The target was a DUF2690 domain-containing protein.

Target sequence: MKKALPIIAAAVAGLLAPGVAHAETPPGCASAQQIGSTAYVKMGGQTAASVKQFAGCGTNWGYVFVWADWAAKYDLFHVTAAVTTDDGTNHGKVIGRVDQREVWSKATATIASCTRALGVVSLGEDGWSAYSSRRC

Starting nanobody, numbered sequentially along its chain: EVQLVESGGGVVQPGGSLRLSCAASGFTDDSYISYWYRQAAGIERELIARIIPSGEADYVDSVKGRFTISRDNSENTMYLQMNSLRAEDTGLYYCAKFQPVGEGRFKLIWGQGTLVTVSS

Structure prediction before any mutation:
């Protein structure tokens, strides 16, 4: 069975731009703010991505951002962002393009529900997920 | 227990069309991503399309505009409509679906593959 775990000669382009000092703003809602705490998608002992939930304009978003250090080592990954309600339903799922590091879910009309953001990183035949903190 | 079974492969001329089907059984949760991969002789298996349960889909550039992935949740079946087929589309086509294996981890479950041959 082939695993997509090649040692990729990563060109250290963009260098350390972990989204610090940059306002993370979902499309169509400049007033949206992160709610709850950031969670982390773990691949064994490594962190692949941050998972955050945003709310504003009467809607929620899930947001996933793959860390530069992780993306420098791994290629051909896919990222999924969504908002999950207590009944387990995932809303507004978006799957990024191959190697896309920053993915917003669609806006979801879930502000009246208790929600978490779901983030999934898949690589080869494996996937890992995390949920942000639950917010009502 | 969980199974994926592909069908619909065959021989087709360049410019032709095929529709592949992927029947899923044993899956109790429809909230996970589903995929189509292909493998040409001597090449690693490559992702070509994926779809989430709501029907939202995404494609690699080499098939975008020619291939369409879709789902029928009432029949637990996923489809790949392939139009404008080219010789380089020849290969084994696999459907795959993530299944949770505990502790926030997922693994792909694969079908057996269905062969598509595009030749004049």
């Amino acid at each position: 069975m082939k695993k997509a775990l090649p040692i990729i000669a990563a060109a250290v382009a963009g260098l350390l731009a972990p989204g610090v000092a940059h306002a993370e703003t979902p499309p169509g809602c400049a007033s949206a703010q992160q709610i709850g705490s950031t969670a982390y998608v773990k691949m064994g002992g490594q962190t692949a991505a941050s998972v955050k939930q945003f709310a504003g304009c009467g809607t929620n978003w899930g947001y996933v951002f793959v860390w530069a250090d992780w993306a420098a080592k791994y290629d051909l990954f896919h990222v999924t962002a969504a908002v999950t309600t207590d009944d387990g339903t995932n809303h507004g799922k978006v799957i990024g393009r191959v190697d896309q590091r920053e993915v917003w879910s669609k806006a979801t009309a879930t502000i009246a529900s208790c929600t978490r953001a779901l983030g999934v990183v898949s690589l080869g035949e494996d996937g890992w997920s995390a949920y942000s903190s639950r917010r009502c | 227990e969980v199974q994926l079974v592909e069908s619909g492969g065959g021989v087709v001329q360049p410019g032709g069309s095929l529709r592949l089907s992927c029947a899923a059984s044993g899956f109790t949760d429809d909230s996970y991503i589903s995929y189509w991969y292909r493998q040409a002789a001597g090449i690693e298996r490559e992702l070509i399309a994926r779809i989430i349960p709501s029907g939202e889909a995404d494609y690699v550039d080499s098939v975008k505009g020619r291939f369409t992935i879709s789902r029928d949740n009432s029949e637990n079946t996923m489809y790949l409509q392939m139009n404008s087929l080219r010789a380089e589309d020849t290969g084994l086509y696999y459907c795959a679906k993530f299944q949770p294996v505990g502790e926030g981890r997922f693994k792909l479950i694969w079908g057996q593959g269905t062969l598509v041959t595009v030749s004049s």

All structures and binding effects described here were model predictions, and experiments might show otherwise.

## Mutant F106T

F106T altered a CDR3 residue of the binder that lay against target G127 and shared a backbone hydrogen bond with it. With this mutation, the binder was predicted to grip the target worse than its parent, the starting design, which was retained. The mutant could not be placed reliably, but a short, branched threonine may have covered too little of the target strand.

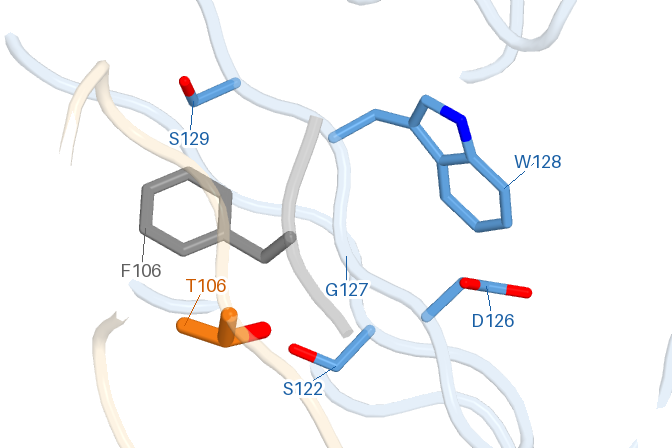
F106T is shown with the old side chain in gray, the new one in orange, and target residues including G127, W128 and S129 in blue. Here and below, any dashes link polar atoms that lie close in one sampled model; only those that persist from model to model count as bonds in the text.

## Mutant I52W

The binder was modified through I52W in CDR2, where the isoleucine had rested against target I95. Predicted affinity fell, and the parent was kept. No dependable binding geometry emerged, possibly because the indole was too bulky for this aliphatic contact.

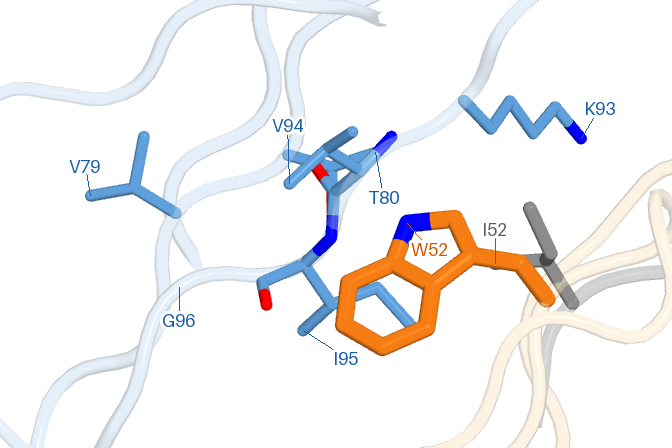
I52W is overlaid on the parent's pose near target K93, V94 and I95.

## Mutant I52E/K107N

I52E placed an acid at the same contact with target I95, while K107N removed a CDR3 lysine that formed a salt bridge with target D126. The pair was computed to be unfavorable for binding and was dropped. The mutant's position was uncertain, and either a charge beside a hydrophobic residue or the loss of the ion pair could have been responsible.

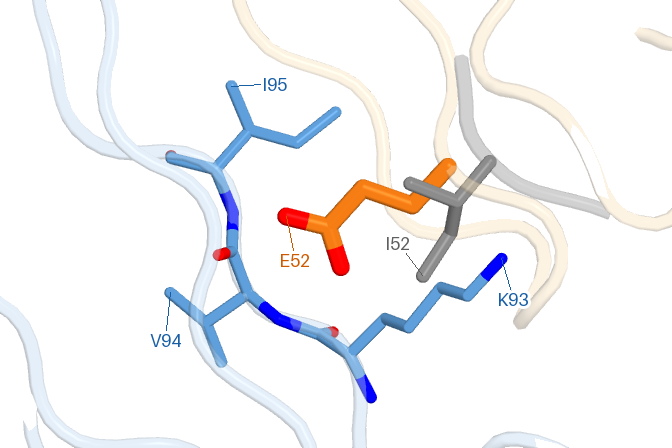
I52E is superimposed on the parent's pose beside target K93, V94 and I95.

## Mutant F98Y/L108W

F98Y and L108W enlarged two CDR3 residues. Binder F98 had contacted target S122, E125 and D126, while binder L108 held target E125 through packing and a backbone hydrogen bond. Given both mutations, the mutant was expected to fall short of the parent in binding and was set aside. It had no well-defined placement, so crowding near target E125 remained only a possible cause.

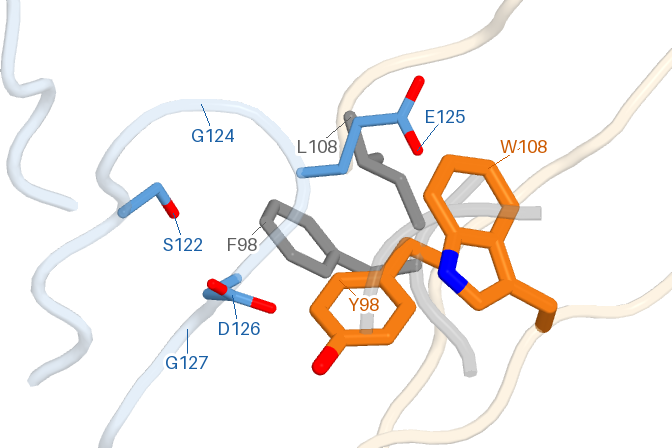
F98Y and L108W appear with target S122, E125 and D126.

## Mutant R50M/P100R

R50M replaced a CDR2 arginine lying against target H78, and P100R replaced a CDR3 proline with no consistent target contact. With these mutations, the binder was predicted to grip the target better, and it became the parent. M50 preserved the contact with target H78, R100 grazed target Y131, and binder G104 lost a hydrogen bond to target S129 while keeping their backbone pairing. These contacts did not explain the gain.

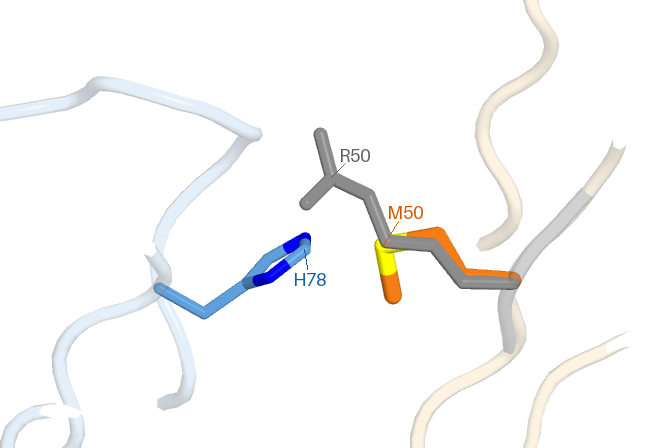
R50M is shown beside target H78, with the previous binder laid onto the new pose.

## Mutant I33V/G104P

The binder was changed through I33V, which shortened a CDR1 residue touching target H78 and I95, and G104P, at the backbone pairing with target S129. Modelled affinity fell sharply, and neither mutation was kept. No reliable complex was obtained. Proline restricts the backbone and lacks an amide hydrogen, so it may have disrupted the pairing, although reduced packing by valine could also have contributed.

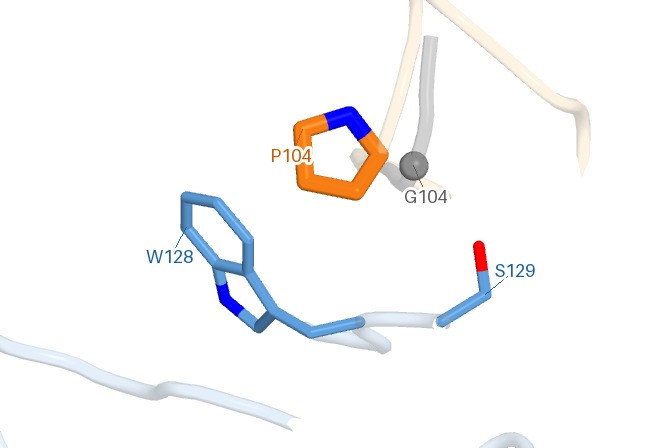
G104P is drawn next to target W128 and S129.

## Mutant R105S

R105S truncated a CDR3 arginine that leaned on target W128. The mutation was predicted to be strongly unfavorable for binding, leaving the parent in place. Although the mutant's orientation was unresolved, the result suggested a need for arginine's long side chain, which can lie across an aromatic ring as serine cannot.

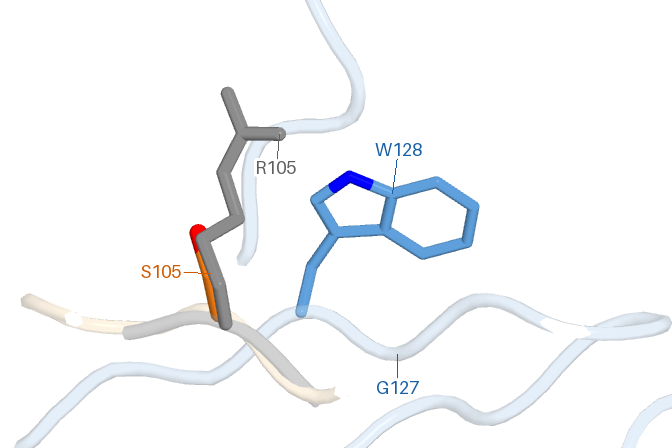
R105S appears alongside target G127 and W128.

## Mutant G104H/F106L

G104H and F106L changed the binder residues whose backbones paired with target S129 and G127, respectively. In this parent, F106 also lay against target V120, G127 and S129. Given the two mutations, the mutant was expected to surpass the parent in binding, and it was carried forward.

Both pairings survived, H104 added a side-chain hydrogen bond to the backbone of target S129, and L106 still covered target V120 and G127. Binder R100 gained a hydrogen bond to target S129, as did binder R105 to the backbone of target G127. This richer network plausibly helped, although neither mutation could be credited alone.

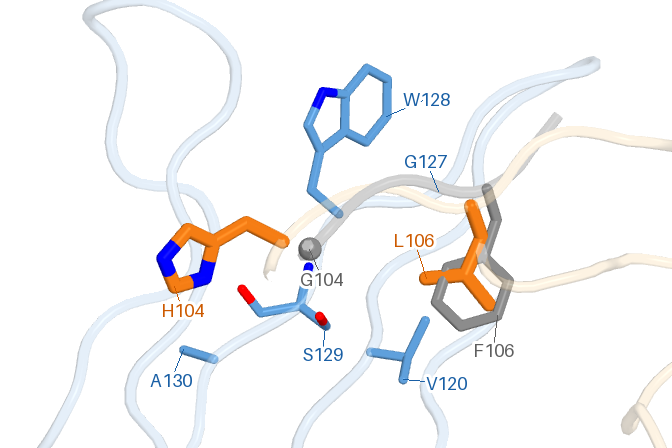
G104H and F106L are shown with target V120, G127, W128 and S129.

## Mutant Y32D

Y32D replaced a CDR1 tyrosine that hydrogen-bonded to target N90 and rested on target K93. With this mutation, the binder was predicted to grip the target far better, and it became the parent.

D32 itself only brushed target K93 and I95. Elsewhere, hydrogen bonds formed from the backbone of binder D29 to target K93 and from binder D30 to target N90. Binder E56 settled against target R97, while binder W110 lost a hydrogen bond to target E125. Removing the ring may have let CDR1 seat more closely, with the added negative charge suiting the nearby lysine.

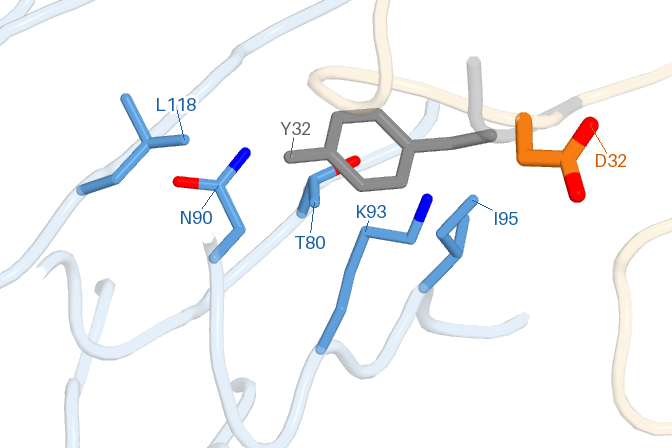
Y32D is drawn among target N90, K93 and I95.

## Mutant D29I/R100Y

The binder was modified through D29I and R100Y, at residues that hydrogen-bonded to target K93 and S129, respectively. Predicted affinity held roughly steady, and the parent was retained. I29 made no lasting contact, whereas Y100 lay against target S129. Binder D30 and E103 lost hydrogen bonds to target N90 and S129, but the backbone of binder S31 bonded to target K93, and binder L106 reached target W128. The gains and losses may have cancelled.

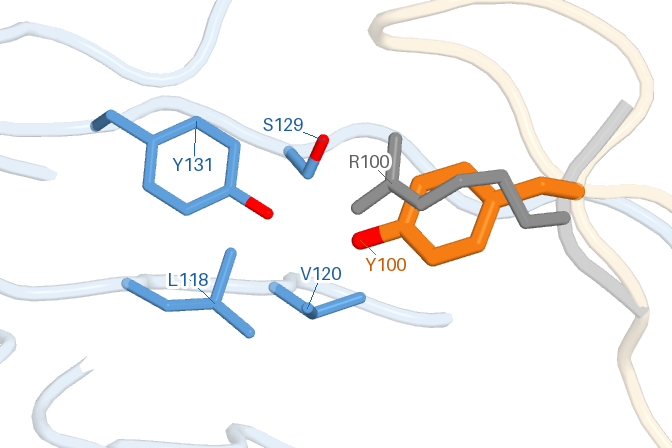
R100Y appears with target L118, V120, S129 and Y131.

## Mutant E103P

E103P altered a CDR3 residue whose backbone hydrogen-bonded to target S129. The mutation was computed to be about neutral for binding and was not adopted. Proline kept that bond, suggesting that the glutamate side chain had contributed little.

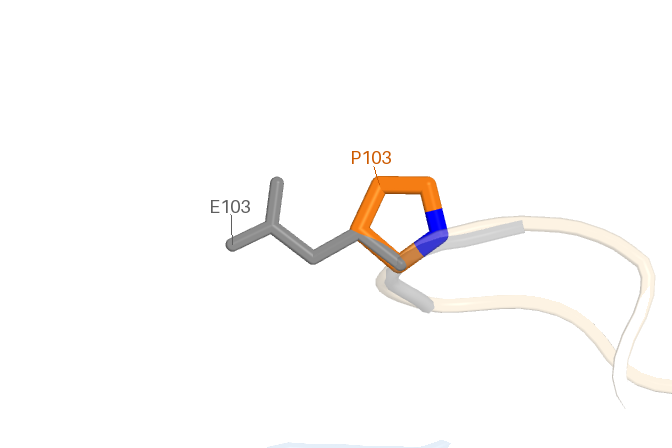
E103P is shown with no target residue near enough to be drawn.

## Mutant Y35W

Y35W enlarged a CDR1 residue in light contact with target H78 and S122. Given this mutation, the mutant was expected to bind less well than the parent and was discarded. W35 still grazed target H78 but no longer touched S122, so the larger ring perhaps fitted poorly while adding no useful packing.

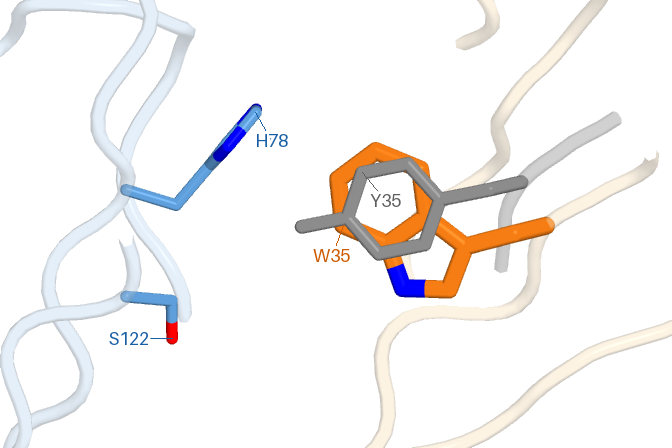
Y35W is drawn beside target H78 and S122.

## Mutant R105N/L106M

R105N and L106M altered adjacent CDR3 residues. R105 had formed a salt bridge with target D126, bonded to the backbone of target G127 and lain against target W128, while L106 covered target V120 and G127. With both mutations, the binder was predicted to grip the target worse, so the parent stood. M106 reproduced the leucine's contacts, but N105 only skimmed the strand, and binder E103 lost its bond to target S129. Loss of the arginine was therefore the likelier cause.

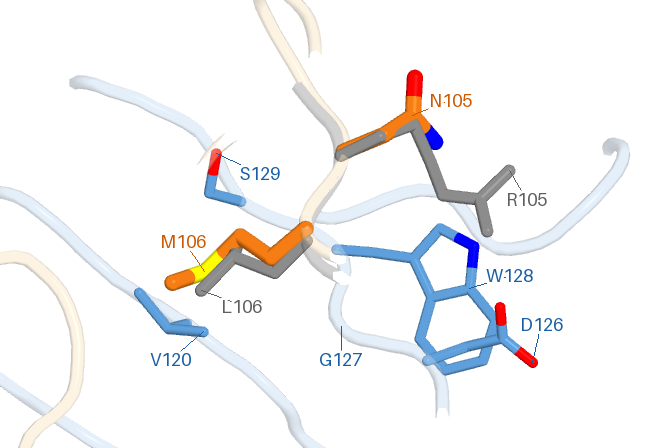
R105N and L106M appear with target V120, D126, G127 and W128.

## Mutant M50R

Through M50R, the binder regained its original arginine where methionine had touched target H78. Predicted affinity rose, and this mutant became the parent. R50 lay against the same histidine, so the contacts offered no clear explanation. The result hinted that P100R had driven the earlier gain of R50M/P100R, although the surrounding sequence had since changed.

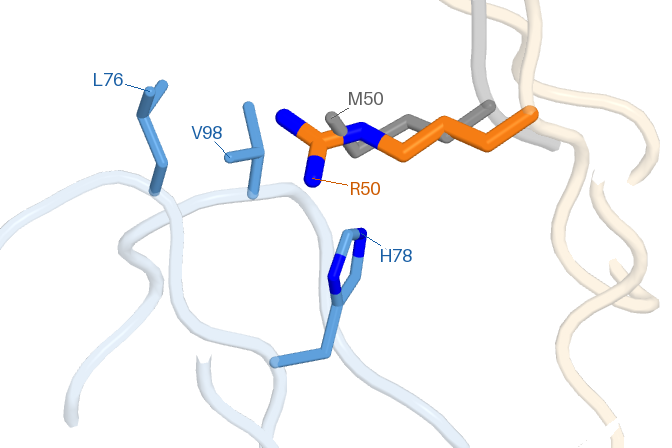
M50R is shown near target L76, H78 and V98.

## Mutant I52V/R105G

I52V trimmed a binder side chain spanning target H78 and I95, and R105G removed the one engaging target D126, G127 and W128. The combination was modelled as unfavorable for binding and was not kept. V52 reached only target I95, and G105 retained just a faint contact with target G127, although binder L106 now met target W128. Either truncation could have accounted for the decline.

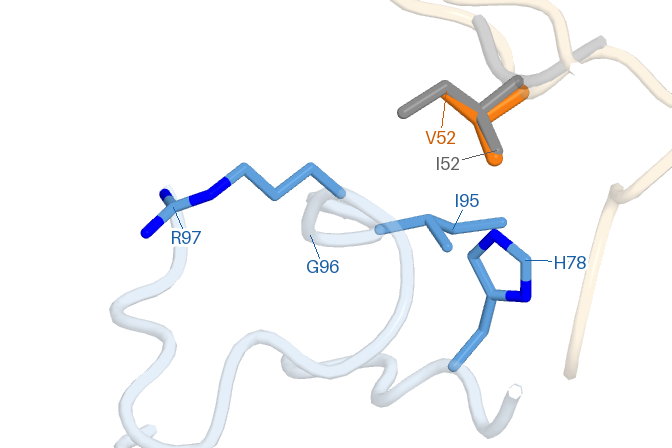
I52V is drawn with target H78, I95 and R97.

## Mutant L108W

L108W, this time alone, replaced the binder leucine that lay against target E125 and paired with its backbone. Given this mutation, the mutant was expected to fall far short of the parent in binding, and it was rejected. It could not be positioned with confidence. The bulky indole may have prevented the close approach that backbone pairing requires.

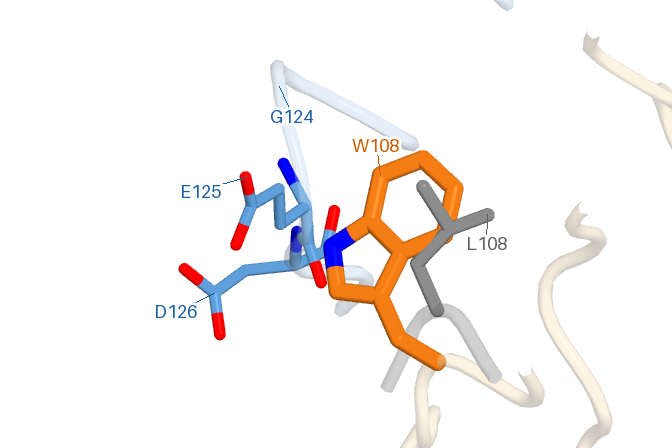
L108W is overlaid on the parent's pose beside target G124, E125 and D126.

## Mutant S31G/I52F

The binder was modified through S31G, at a CDR1 serine lightly touching target T80, K93, I95 and S122, and through I52F, at the contact with target H78 and I95. Computed affinity dropped steeply, and the parent was kept.

G31 had no persistent contact, and F52 touched only target I95. The salt bridge to target K93 passed from binder D29 to D32, while binder E56 and L106 lost their packing against target R97 and V120, respectively. An aromatic ring at position 52 may have displaced the binder, consistent with I52W, although a more flexible CDR1 could also have mattered.

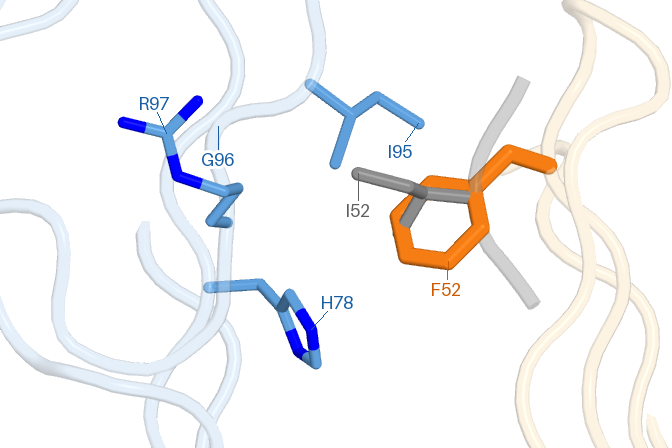
I52F appears next to target H78, I95 and R97.

## What the target favored

The best design overall was the M50R mutant, which differed from the start by Y32D, P100R, G104H and F106L and was predicted to bind far better, with a confidently modelled interface.

Final sequence: EVQLVESGGGVVQPGGSLRLSCAASGFTDDSDISYWYRQAAGIERELIARIIPSGEADYVDSVKGRFTISRDNSENTMYLQMNSLRAEDTGLYYCAKFQRVGEHRLKLIWGQGTLVTVSS

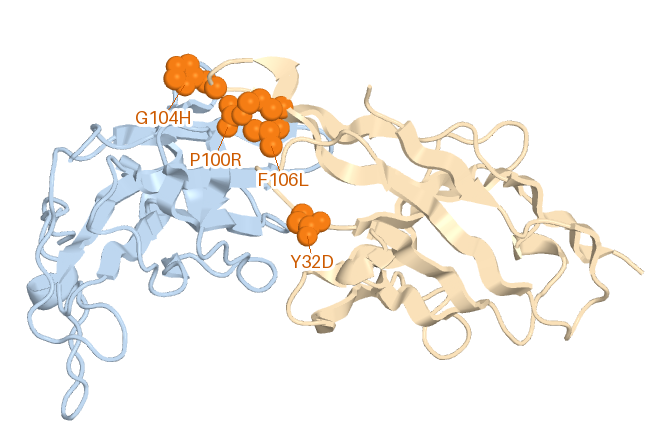
The final complex is shown with the target in pale blue, the binder in pale orange, and side chains differing from the start as orange spheres.

The predictions favored a CDR3 that paired its backbone with target S129, G127 and E125 through binder H104, L106 and L108. Along this stretch they preferred a sizeable hydrophobic residue at 106, leucine over tryptophan at 108, and a long, positive arginine at 105 to engage target D126, G127 and W128. Binder K107 added a salt bridge to target D126, binder R100 a hydrogen bond to target S129, and binder F98 and framework W110 aromatic packing around target E125.

At target H78 and I95, the favored binder offered the medium-sized aliphatic residues I33 and I52, supported by R50 and P53, with E56 against target R97. Near target N90 and K93 it presented an acidic CDR1, with aspartate much preferred to tyrosine at 32, while position 103 in CDR3 tolerated proline. The predictions argued against added bulk at binder positions 35, 52 and 108, against short replacements for R105, and against threonine at 106. Proline at 104 was also suspect, although it was tested only alongside another mutation.